A proline in a short helix, flanked by a leucine and a tyrosine, marks this site on a hemoglobin-interacting domain-containing protein from Brevibacillus reuszeri. The binder is a nanobody, numbered sequentially along its chain rather than by an antibody scheme. Every structure and effect here is predicted, and none rests on a binding measurement.

Target sequence: MPAPDVTATATASRDVVFTFSTDAEGEAWRTNITGIYIDGNNRNYLPYFTINNAGTLATDGMGWSAGSTFTFIVKSNGYRDVVKTVTIPS

Starting nanobody: EVQLVESGGGVVQPGGSLRLSCAASGSTSNIRAMAWYRQAPGKQRELVALINRNGNIYSADSVKGRFTISRVNAKDTVYLQMNSLRPEDTALYYCYMLRRVGRSAAEYWGQGTLVTVSS

Computed backbone of the complex, before any changes:
């Protein structure tokens, strides 16, 4: 299934935020998430994210490497992967 | 240094219950998440249940409604209550902790406790 439209941003505090719809489709996608990965790495970064809030997945004070670019892959059962590239501020 | 020690694994029949415990010791400040992972023979390790520092809980779809993660705030201990166990739940179950150390993340893994569900 196609995933909802997801926006990925990095904050000044070097957190990563994914934003998506809060309707039934967005909730179904969010509640079926099984993992959050970085391309080229088999580590599941789900523990790094707060994922129980409608419309967002976000890290909270787990600063990502300044100036780095990461390609995140969000996997949700029954949906196509969401792939977003994020550059962390210097 | 953090050490995680799991306990509570064993052999049960389908439909049975087990309660896993994970006790953390050492430098346990700034815990951001604790979790249970599992790895069945020939399969990749998968996240089963997670509780973060805000009390938010995640459970994998395959265990939703059957497994419950909990944490005792006065202890660095996390539990996994496993009900209605099925043969496909057979795996080595690992405790996991994510801490913040300065500006960095630190990850810790237990040795694992074996759960076998067979008739």
């Amino acid at each position: 299934m196609p995933a909802p439209d997801v926006t990925a941003t990095a904050t000044a505090s070097r957190d990563v935020v994914f934003t998506f719809s809060t309707d039934a489709e967005g909730e179904a996608w969010r509640t079926n998430i099984t993992g959050i990965y970085i391309d080229g790495n088999n580590r599941n970064y789900l523990p790094y994210f707060t994922i129980n809030n409608a419309g967002t997945l976000a890290t909270d004070g787990m600063g990502w490497s300044a100036g780095s670019t990461f390609t995140f892959i969000v996997k949700s059962n029954g949906y196509r992967d969401v792939v977003k590239t994020v550059t962390i501020p210097s | 240094e953090v050490q995680l020690v799991e306990s509570g694994g064993g052999v049960v029949q389908p439909g049975g219950s087990l309660r896993l415990s994970c006790a953390a010791s050492g430098s346990t400040s700034n815990i951001r998440a604790m979790a249970w992972y599992r790895q069945a023979p020939g399969k990749q390790r998968e996240l089963v249940a997670l509780i973060n520092r805000n009390g938010n809980i995640y459970s994998a779809d395959s265990v939703k409604g059957r497994f419950t993660i909990s944490r005792v705030n006065a202890k660095d201990t996390v539990y996994l209550q496993m009900n209605s166990l099925r043969p496909e739940d057979t795996a080595l179950y690992y405790c996991y902790m994510l801490r913040r150390v300065g500006r960095s993340a630190a990850e810790y893994w237990g040795q694992g406790t074996l759960v076998t569900v067979s008739s």

Changes are always in the binder, and each mutant is built on the best design so far.

## Mutant 1: A33D, R53K, R100P, R103K

In the starting binder, Ala33 packs on target Pro47, Arg53 forms a salt bridge with target Asp60, Arg100 hydrogen-bonds to the backbone of target Gly61, and Arg103 sits near the like charge of target Arg14. This mutant is predicted to bind far worse. It has no reliable pose. A carboxylate against the proline may be costly, but no change is tested alone.

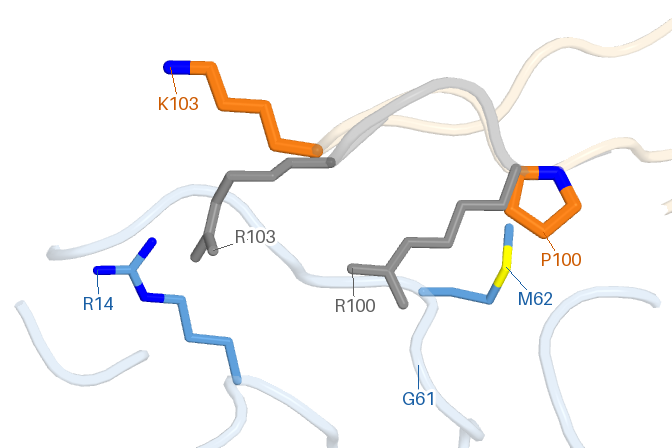
R103K and R100P overlaid on the earlier pose near target Arg14, Gly61 and Met62, with old side chains gray, new ones orange and target residues blue. The close-ups each come from a single predicted structure, whose polar contacts are dashed; the text goes by what most predictions agree on, which may be fewer bonds.

## Mutant 2: R100N

Binder Arg100 packs on target Gly61 and bonds to its backbone. In predicted binding, the mutant roughly matches the best design so far, and it is not kept. Asn100 only grazes target Asp60, and binder Leu98 loses contact with target Met62, so these contacts seem dispensable at this stage.

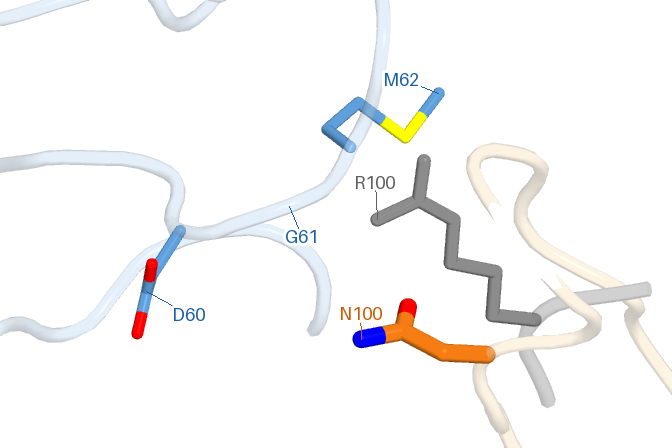
R100N beside target Asp60, Gly61 and Met62.

## Mutant 3: Y96R

Binder Tyr96, at the base of CDR3, packs on target Pro47. With Y96R, the modelled complex weakens sharply. No dependable pose emerges, probably because a flexible, charged side chain replaces an aromatic face well suited to a proline ring.

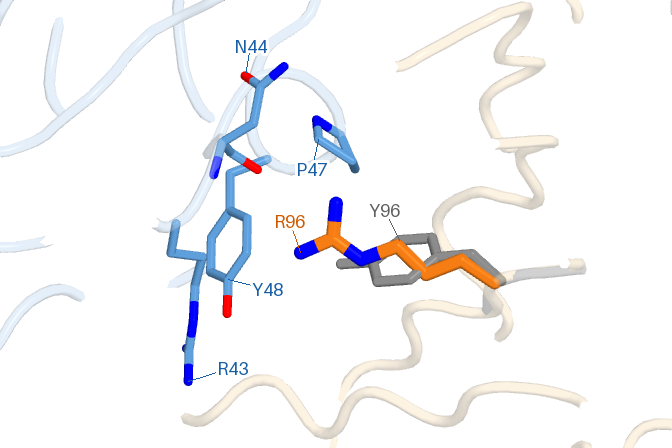
Y96R overlaid on the earlier pose near target Arg43, Pro47 and Tyr48.

## Mutant 4: A33Y, Y58F, R103E, E107S

Binder Ala33 touches target Pro47, while binder Tyr58 bonds to the backbone of target Ile33 and packs on target Leu46 and Ile51. Binder Arg103 lies near target Arg14, and binder Glu107 pairs with target Arg43. The mutant is expected to bind much worse. Its placement is uncertain. Crowding at the proline or the loss of polar contacts could each be responsible.

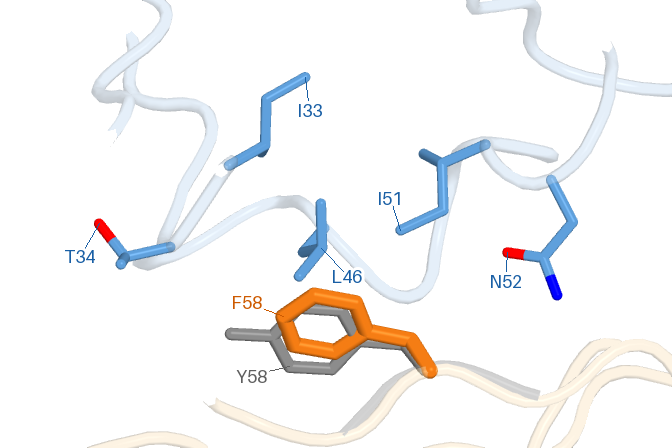
Y58F overlaid on the earlier pose near target Ile33, Leu46 and Ile51.

## Mutant 5: Y96F

This change removes just the hydroxyl from binder Tyr96, which lies against target Pro47. Predicted binding is far stronger, and the mutant becomes the best design so far.

Phe96 keeps the proline contact. In the framework, binder Tyr37 gains a hydrogen bond to the backbone of target Asn44, and binder Gln44 gains one to target Asn42. Binder Lys64 loses its bond to target Thr31, and binder Leu98 leaves the proline. A purely nonpolar ring plausibly lets the nanobody settle more favorably around the helix.

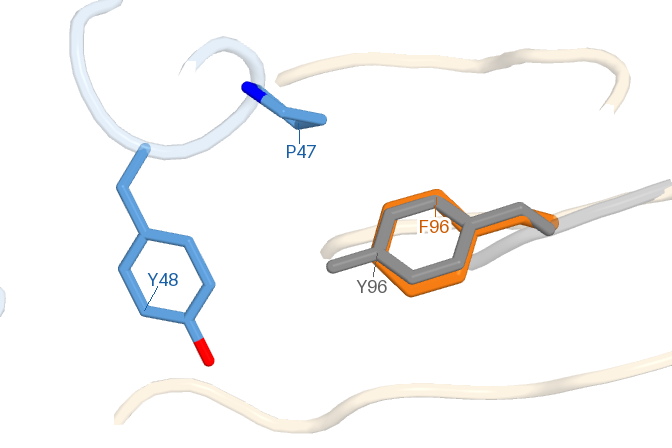
Y96F beside target Pro47 and Tyr48.

## Mutant 6: R32W

Binder Arg32, in CDR1, forms a salt bridge with target Asp60 and packs on target Met62. Owing to R32W, the complex is predicted to weaken greatly. Trp32 touches both residues but cannot pair with the charge, and binder Ala105 loses its packing on the methionine. Bulk appears a poor substitute for arginine's polar tip.

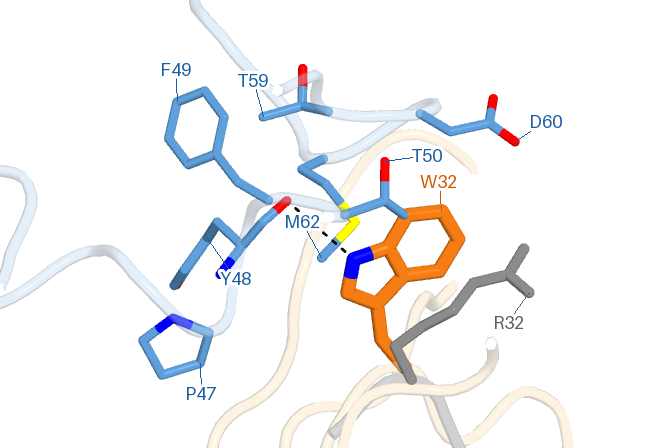
R32W near target Tyr48, Thr50, Asp60 and Met62.

## Mutant 7: A33H, Y58F, F96K, R103V

Binder Ala33 and Phe96 pack on target Pro47, binder Tyr58 rests on target Leu46, and binder Arg103 skims the target loop from Gly61 to Gly63. The prediction is that this mutant binds far worse. It finds no convincing pose. Lysine at 96 recalls the arginine tried there, though the other changes may contribute.

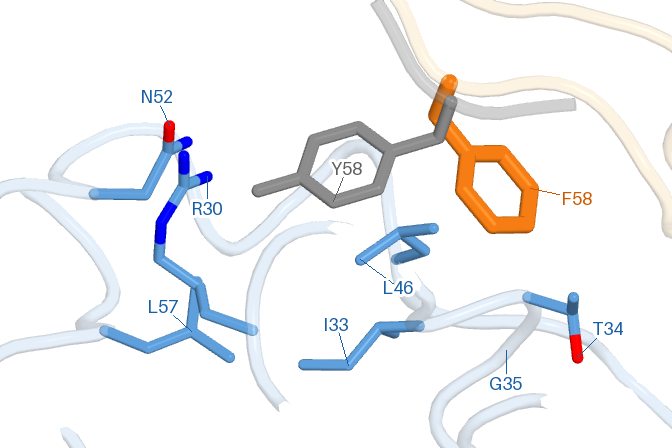
Y58F overlaid on the earlier pose near target Ile33, Thr34 and Leu46.

## Mutant 8: R32K, L98D, R99Y, S104K

Binder Arg32 pairs with target Asp60 and shares target Met62 with binder Leu98, which also packs on target Tyr48. Binder Arg99 brushes that methionine, and binder Ser104 has no lasting contact. Computed binding falls far below that of the best design so far. The pose is unresolved. Aspartate in leucine's hydrophobic niche is one likely cost.

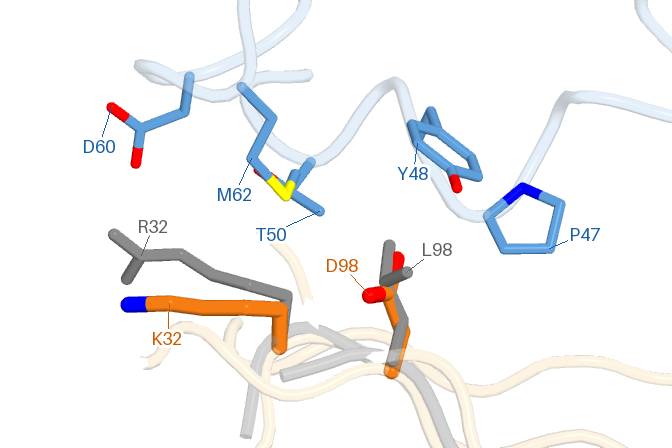
L98D and R32K overlaid on the earlier pose near target Tyr48, Asp60 and Met62.

## Mutant 9: L50D

Binder Leu50, in CDR2, covers target Leu46 and Pro47. L50D leaves the predicted complex much weaker. The mutant cannot be placed with confidence, probably because these nonpolar side chains offer nothing to compensate a buried carboxylate for losing its water.

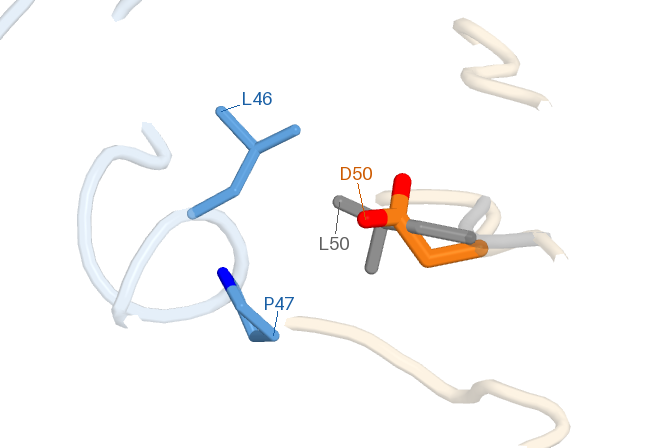
L50D overlaid on the earlier pose beside target Leu46 and Pro47.

## Mutant 10: R32G

This change strips away the side chain of binder Arg32, which reaches target Asp60 and Met62. The mutant is modelled to bind far worse. Gly32 makes only a faint contact with target Thr50. Taken with the tryptophan result, this suggests that the position needs both reach and polar bonding.

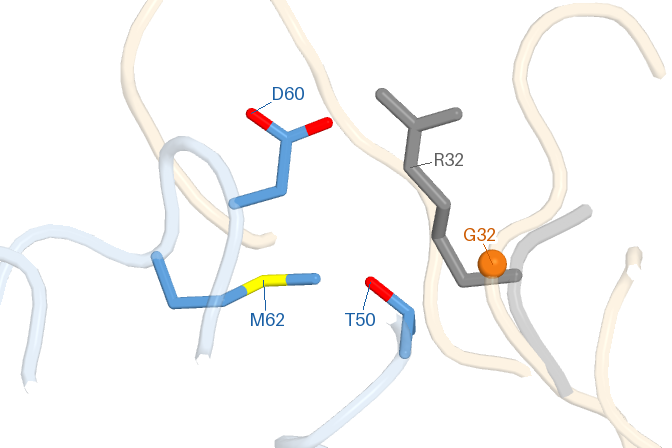
R32G near target Thr50, Asp60 and Met62.

## Mutant 11: L98M

Binder Leu98 packs against target Tyr48 and Met62. Predicted binding is much weaker than for the best design so far. No trustworthy pose remains to explain why so mild a swap matters. Leucine's branched shape may count as much as its hydrophobicity.

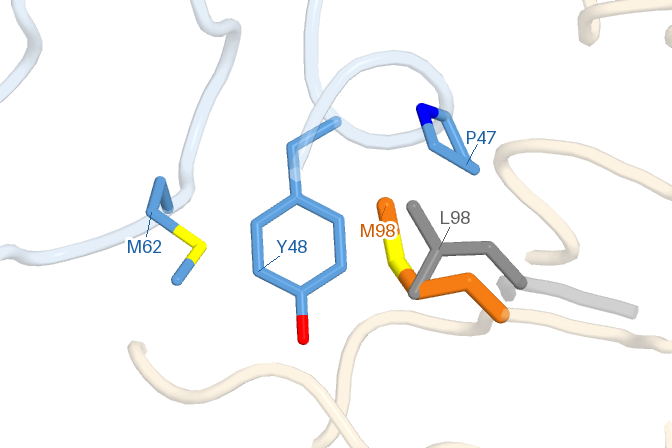
L98M near target Pro47, Tyr48 and Met62.

## Mutant 12: N54H, F96Y, L98V, S104L

Binder Asn54 grazes target Thr50, binder Phe96 sits on target Pro47, and binder Leu98 meets target Tyr48 and Met62. Binder Ser104 has no steady partner. Together, these changes weaken the modelled complex greatly.

The nanobody shifts: its Tyr96 now meets target Ile51, its Val98 meets target Thr50, and its Leu104 takes over target Pro47 and Tyr48. Binder His54 has no stable contact, and binder Arg32, Ala33 and Tyr37 lose their holds on target Met62, Pro47 and Asn44, respectively. The new packing apparently cannot replace the old.

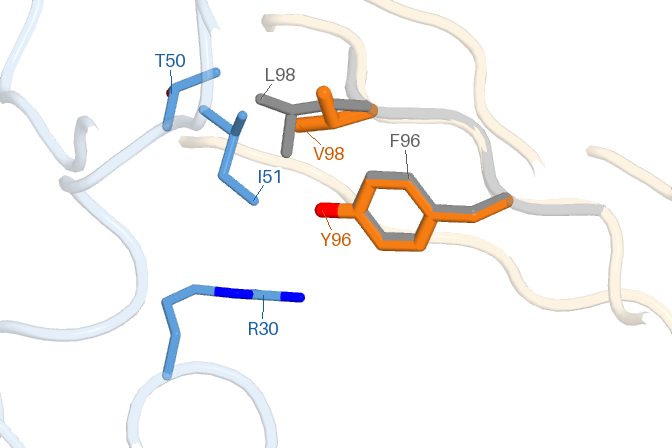
L98V and F96Y near target Arg30, Thr50 and Ile51, with the old binder overlaid on the new pose.

## Mutant 13: L50I, N52S, S59Y, L98M

Binder Leu50 packs on target Leu46 and Pro47, and binder Leu98 on target Tyr48 and Met62. Binder Asn52 lightly touches target Thr50, while binder Ser59 has no regular contact. This mutant is predicted to bind much worse. Its pose is unreliable. L98M has the same effect alone, so little can be concluded about the other changes.

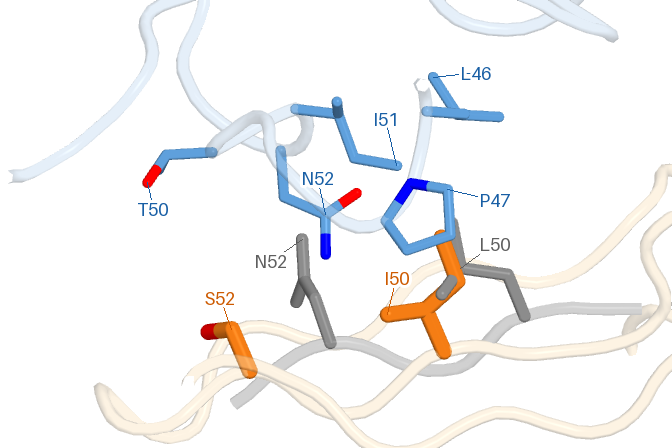
L50I and N52S near target Leu46, Pro47 and Thr50.

## Mutant 14: R100Y

Binder Arg100 now lies along target Gly61 and Met62. The mutant's predicted binding is weaker than that of the best design so far. Tyr100 keeps these contacts and adds packing and a backbone hydrogen bond at target Asp60, but binder Arg32 and Leu98 both lose the methionine. The ring may disturb its neighbors more than the small asparagine tried earlier.

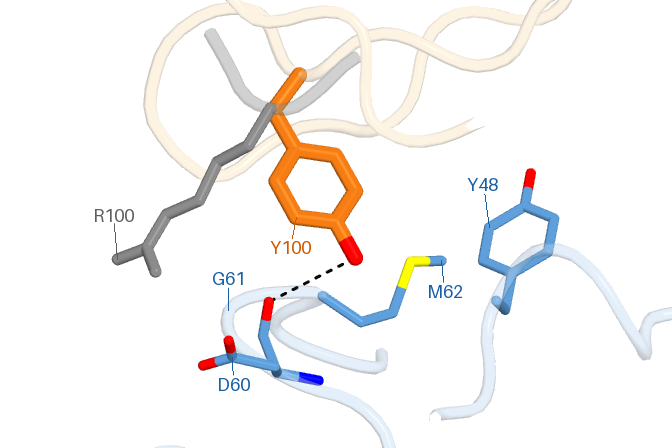
R100Y near target Tyr48, Asp60, Gly61 and Met62.

## Mutant 15: N52H

Binder Asn52, in CDR2, just reaches target Thr50. Owing to N52H, the complex is predicted to strengthen, and this becomes the best design so far. His52 lightly touches target Pro47, Phe49 and Thr50. It may fill a gap beside the helix, although such faint contacts do not fully explain the gain.

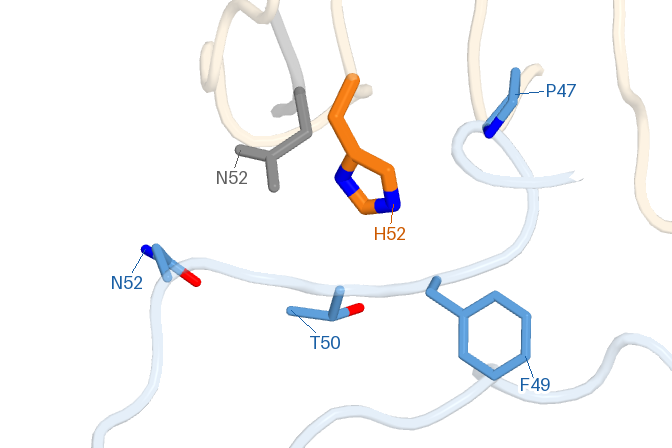
N52H beside target Pro47, Phe49 and Thr50.

## Mutant 16: R32S, L50R, R100Y, A105G

Binder Arg32 bonds to target Asp60, binder Leu50 covers target Leu46 and Pro47, and binder Arg100 lies on target Gly61 and Met62. Binder Ala105 packs on target Tyr48 and Met62, pairing backbones with the latter. The mutant is expected to bind far worse. It lacks a credible pose. Shortening residue 32, charging residue 50 and placing tyrosine at 100 all echo earlier losses.

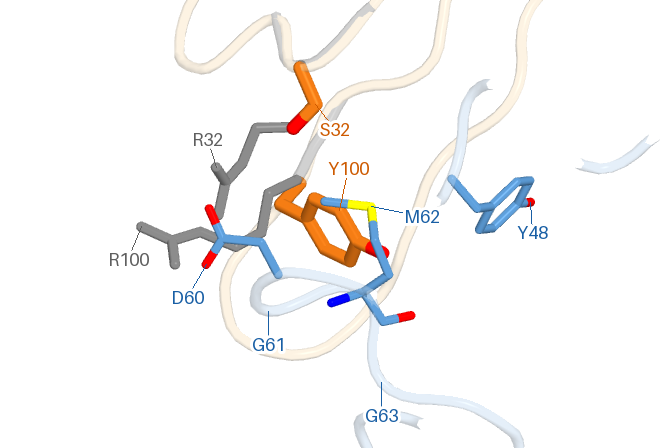
R100Y and R32S overlaid on the earlier pose near target Asp60, Gly61 and Met62.

## Mutant 17: N54R, F96Y, L98A, A105Y

Binder Asn54 brushes target Thr50, binder Phe96 packs on target Pro47, and binder Leu98 and Ala105 share target Tyr48 and Met62. Computed binding is far weaker than for the best design so far. No pose is well supported. The restored hydroxyl at 96, a cavity at 98 and crowding at 105 are all possible causes.

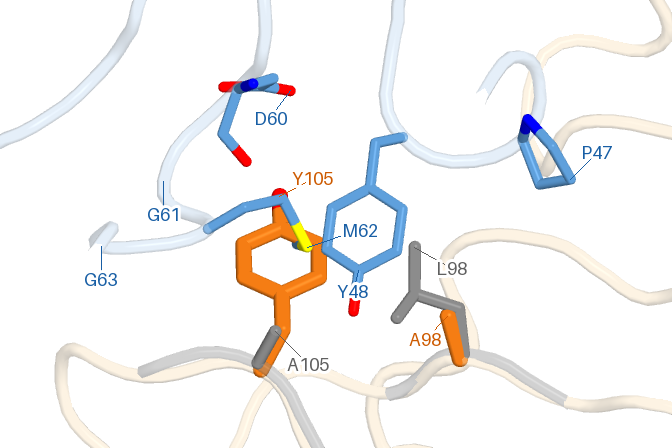
A105Y and L98A overlaid on the earlier pose near target Pro47, Tyr48 and Met62.

## Mutant 18: L50V, H52Q, N56M, R103N

Binder Leu50 packs on target Leu46 and Pro47, and binder His52 skims target Pro47, Phe49 and Thr50. Binder Asn56 hydrogen-bonds to target Asn52, and binder Arg103 pairs backbones with target Gly63. With these changes the predicted complex strengthens, and all four carry forward into the best design so far.

Val50 keeps only the proline contact, while Gln52 hydrogen-bonds to the backbones of target Pro47 and Phe49. Met56 spreads across target Thr50, Ile51 and Asn52, and Asn103 retains the backbone bond. Binder Arg32 gives up its bonds to target Asp60. The added CDR2 contacts plausibly outweigh that loss, but no single change can be credited.

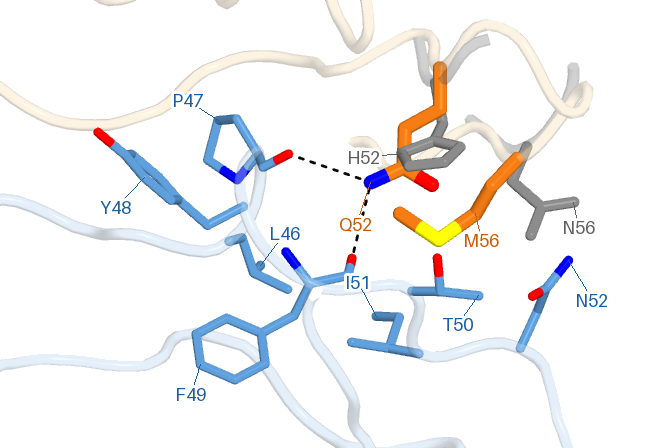
H52Q and N56M along target Pro47, Phe49, Thr50, Ile51 and Asn52.

## Mutant 19: A105V

Binder Ala105 rests against target Tyr48 and Met62 and bonds to the methionine's backbone. This mutant is predicted to bind much worse.

Val105 leaves the tyrosine, and its backbone bond moves to target Gly61. Binder Leu98 loses target Met62, and binder Gln52 loses its bond to target Pro47. Binder Arg32 and Arg100 gain bonds to target Asp60, and binder Phe96 reaches target Tyr48, but these do not compensate. The branched side chain probably pushes CDR3 out of register.

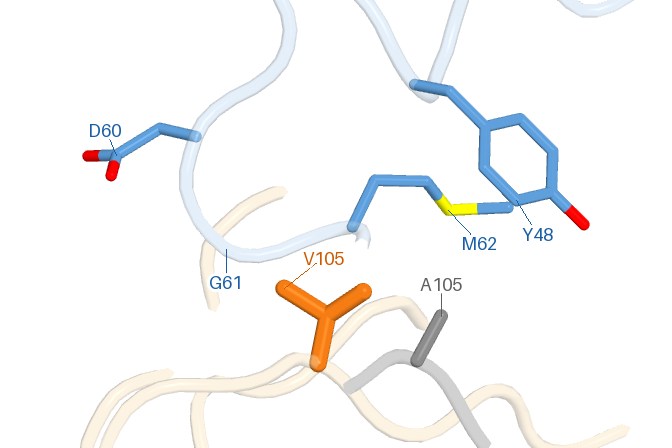
A105V near target Tyr48, Asp60, Gly61 and Met62.

## What the target wants

The best design overall is mutant 18, which carries L50V, N52Q, N56M, Y96F and R103N and is predicted to bind far better than the starting nanobody.

Final sequence: EVQLVESGGGVVQPGGSLRLSCAASGSTSNIRAMAWYRQAPGKQRELVAVIQRNGMIYSADSVKGRFTISRVNAKDTVYLQMNSLRPEDTALYYCFMLRRVGNSAAEYWGQGTLVTVSS

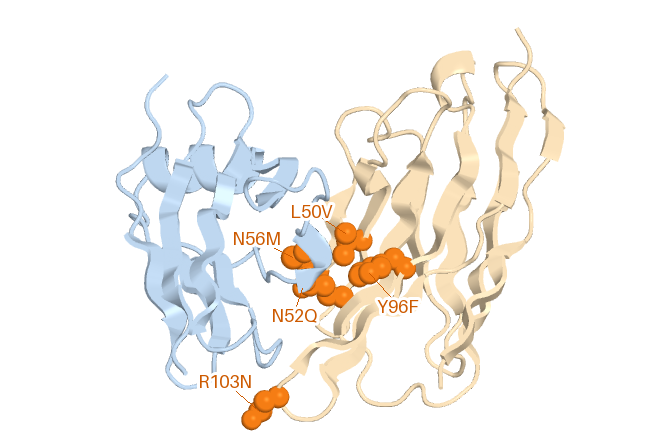
The final complex, with the target pale blue, the binder pale orange and side chains that differ from the start as orange spheres.

The predictions favor a nonpolar collar around target Pro47, formed by binder Ala33, Tyr37, Leu47, Val50 and Phe96. Phenylalanine is preferred to tyrosine at 96. Against target Tyr48 and Met62, they favor leucine at binder position 98 and a small alanine at 105, with the CDR3 backbone bonding to target Met62 and Gly63.

Around this core, the favored design uses side chains with reach. Binder Arg32 ends up bonding to target Thr50 and the backbone of target Tyr48, binder Gln52 bonds to the backbone at the helix end, and binder Met56 covers the following loop. Binder Arg100 and Glu107 form salt bridges with target Asp60 and Arg43, though neither bridge is shown to be essential.

The predictions argue against charge at binder positions 50 and 96, tryptophan or glycine at 32, and tyrosine at 100. Even modest swaps beside target Tyr48 and Met62, such as L98M and A105V, are best avoided.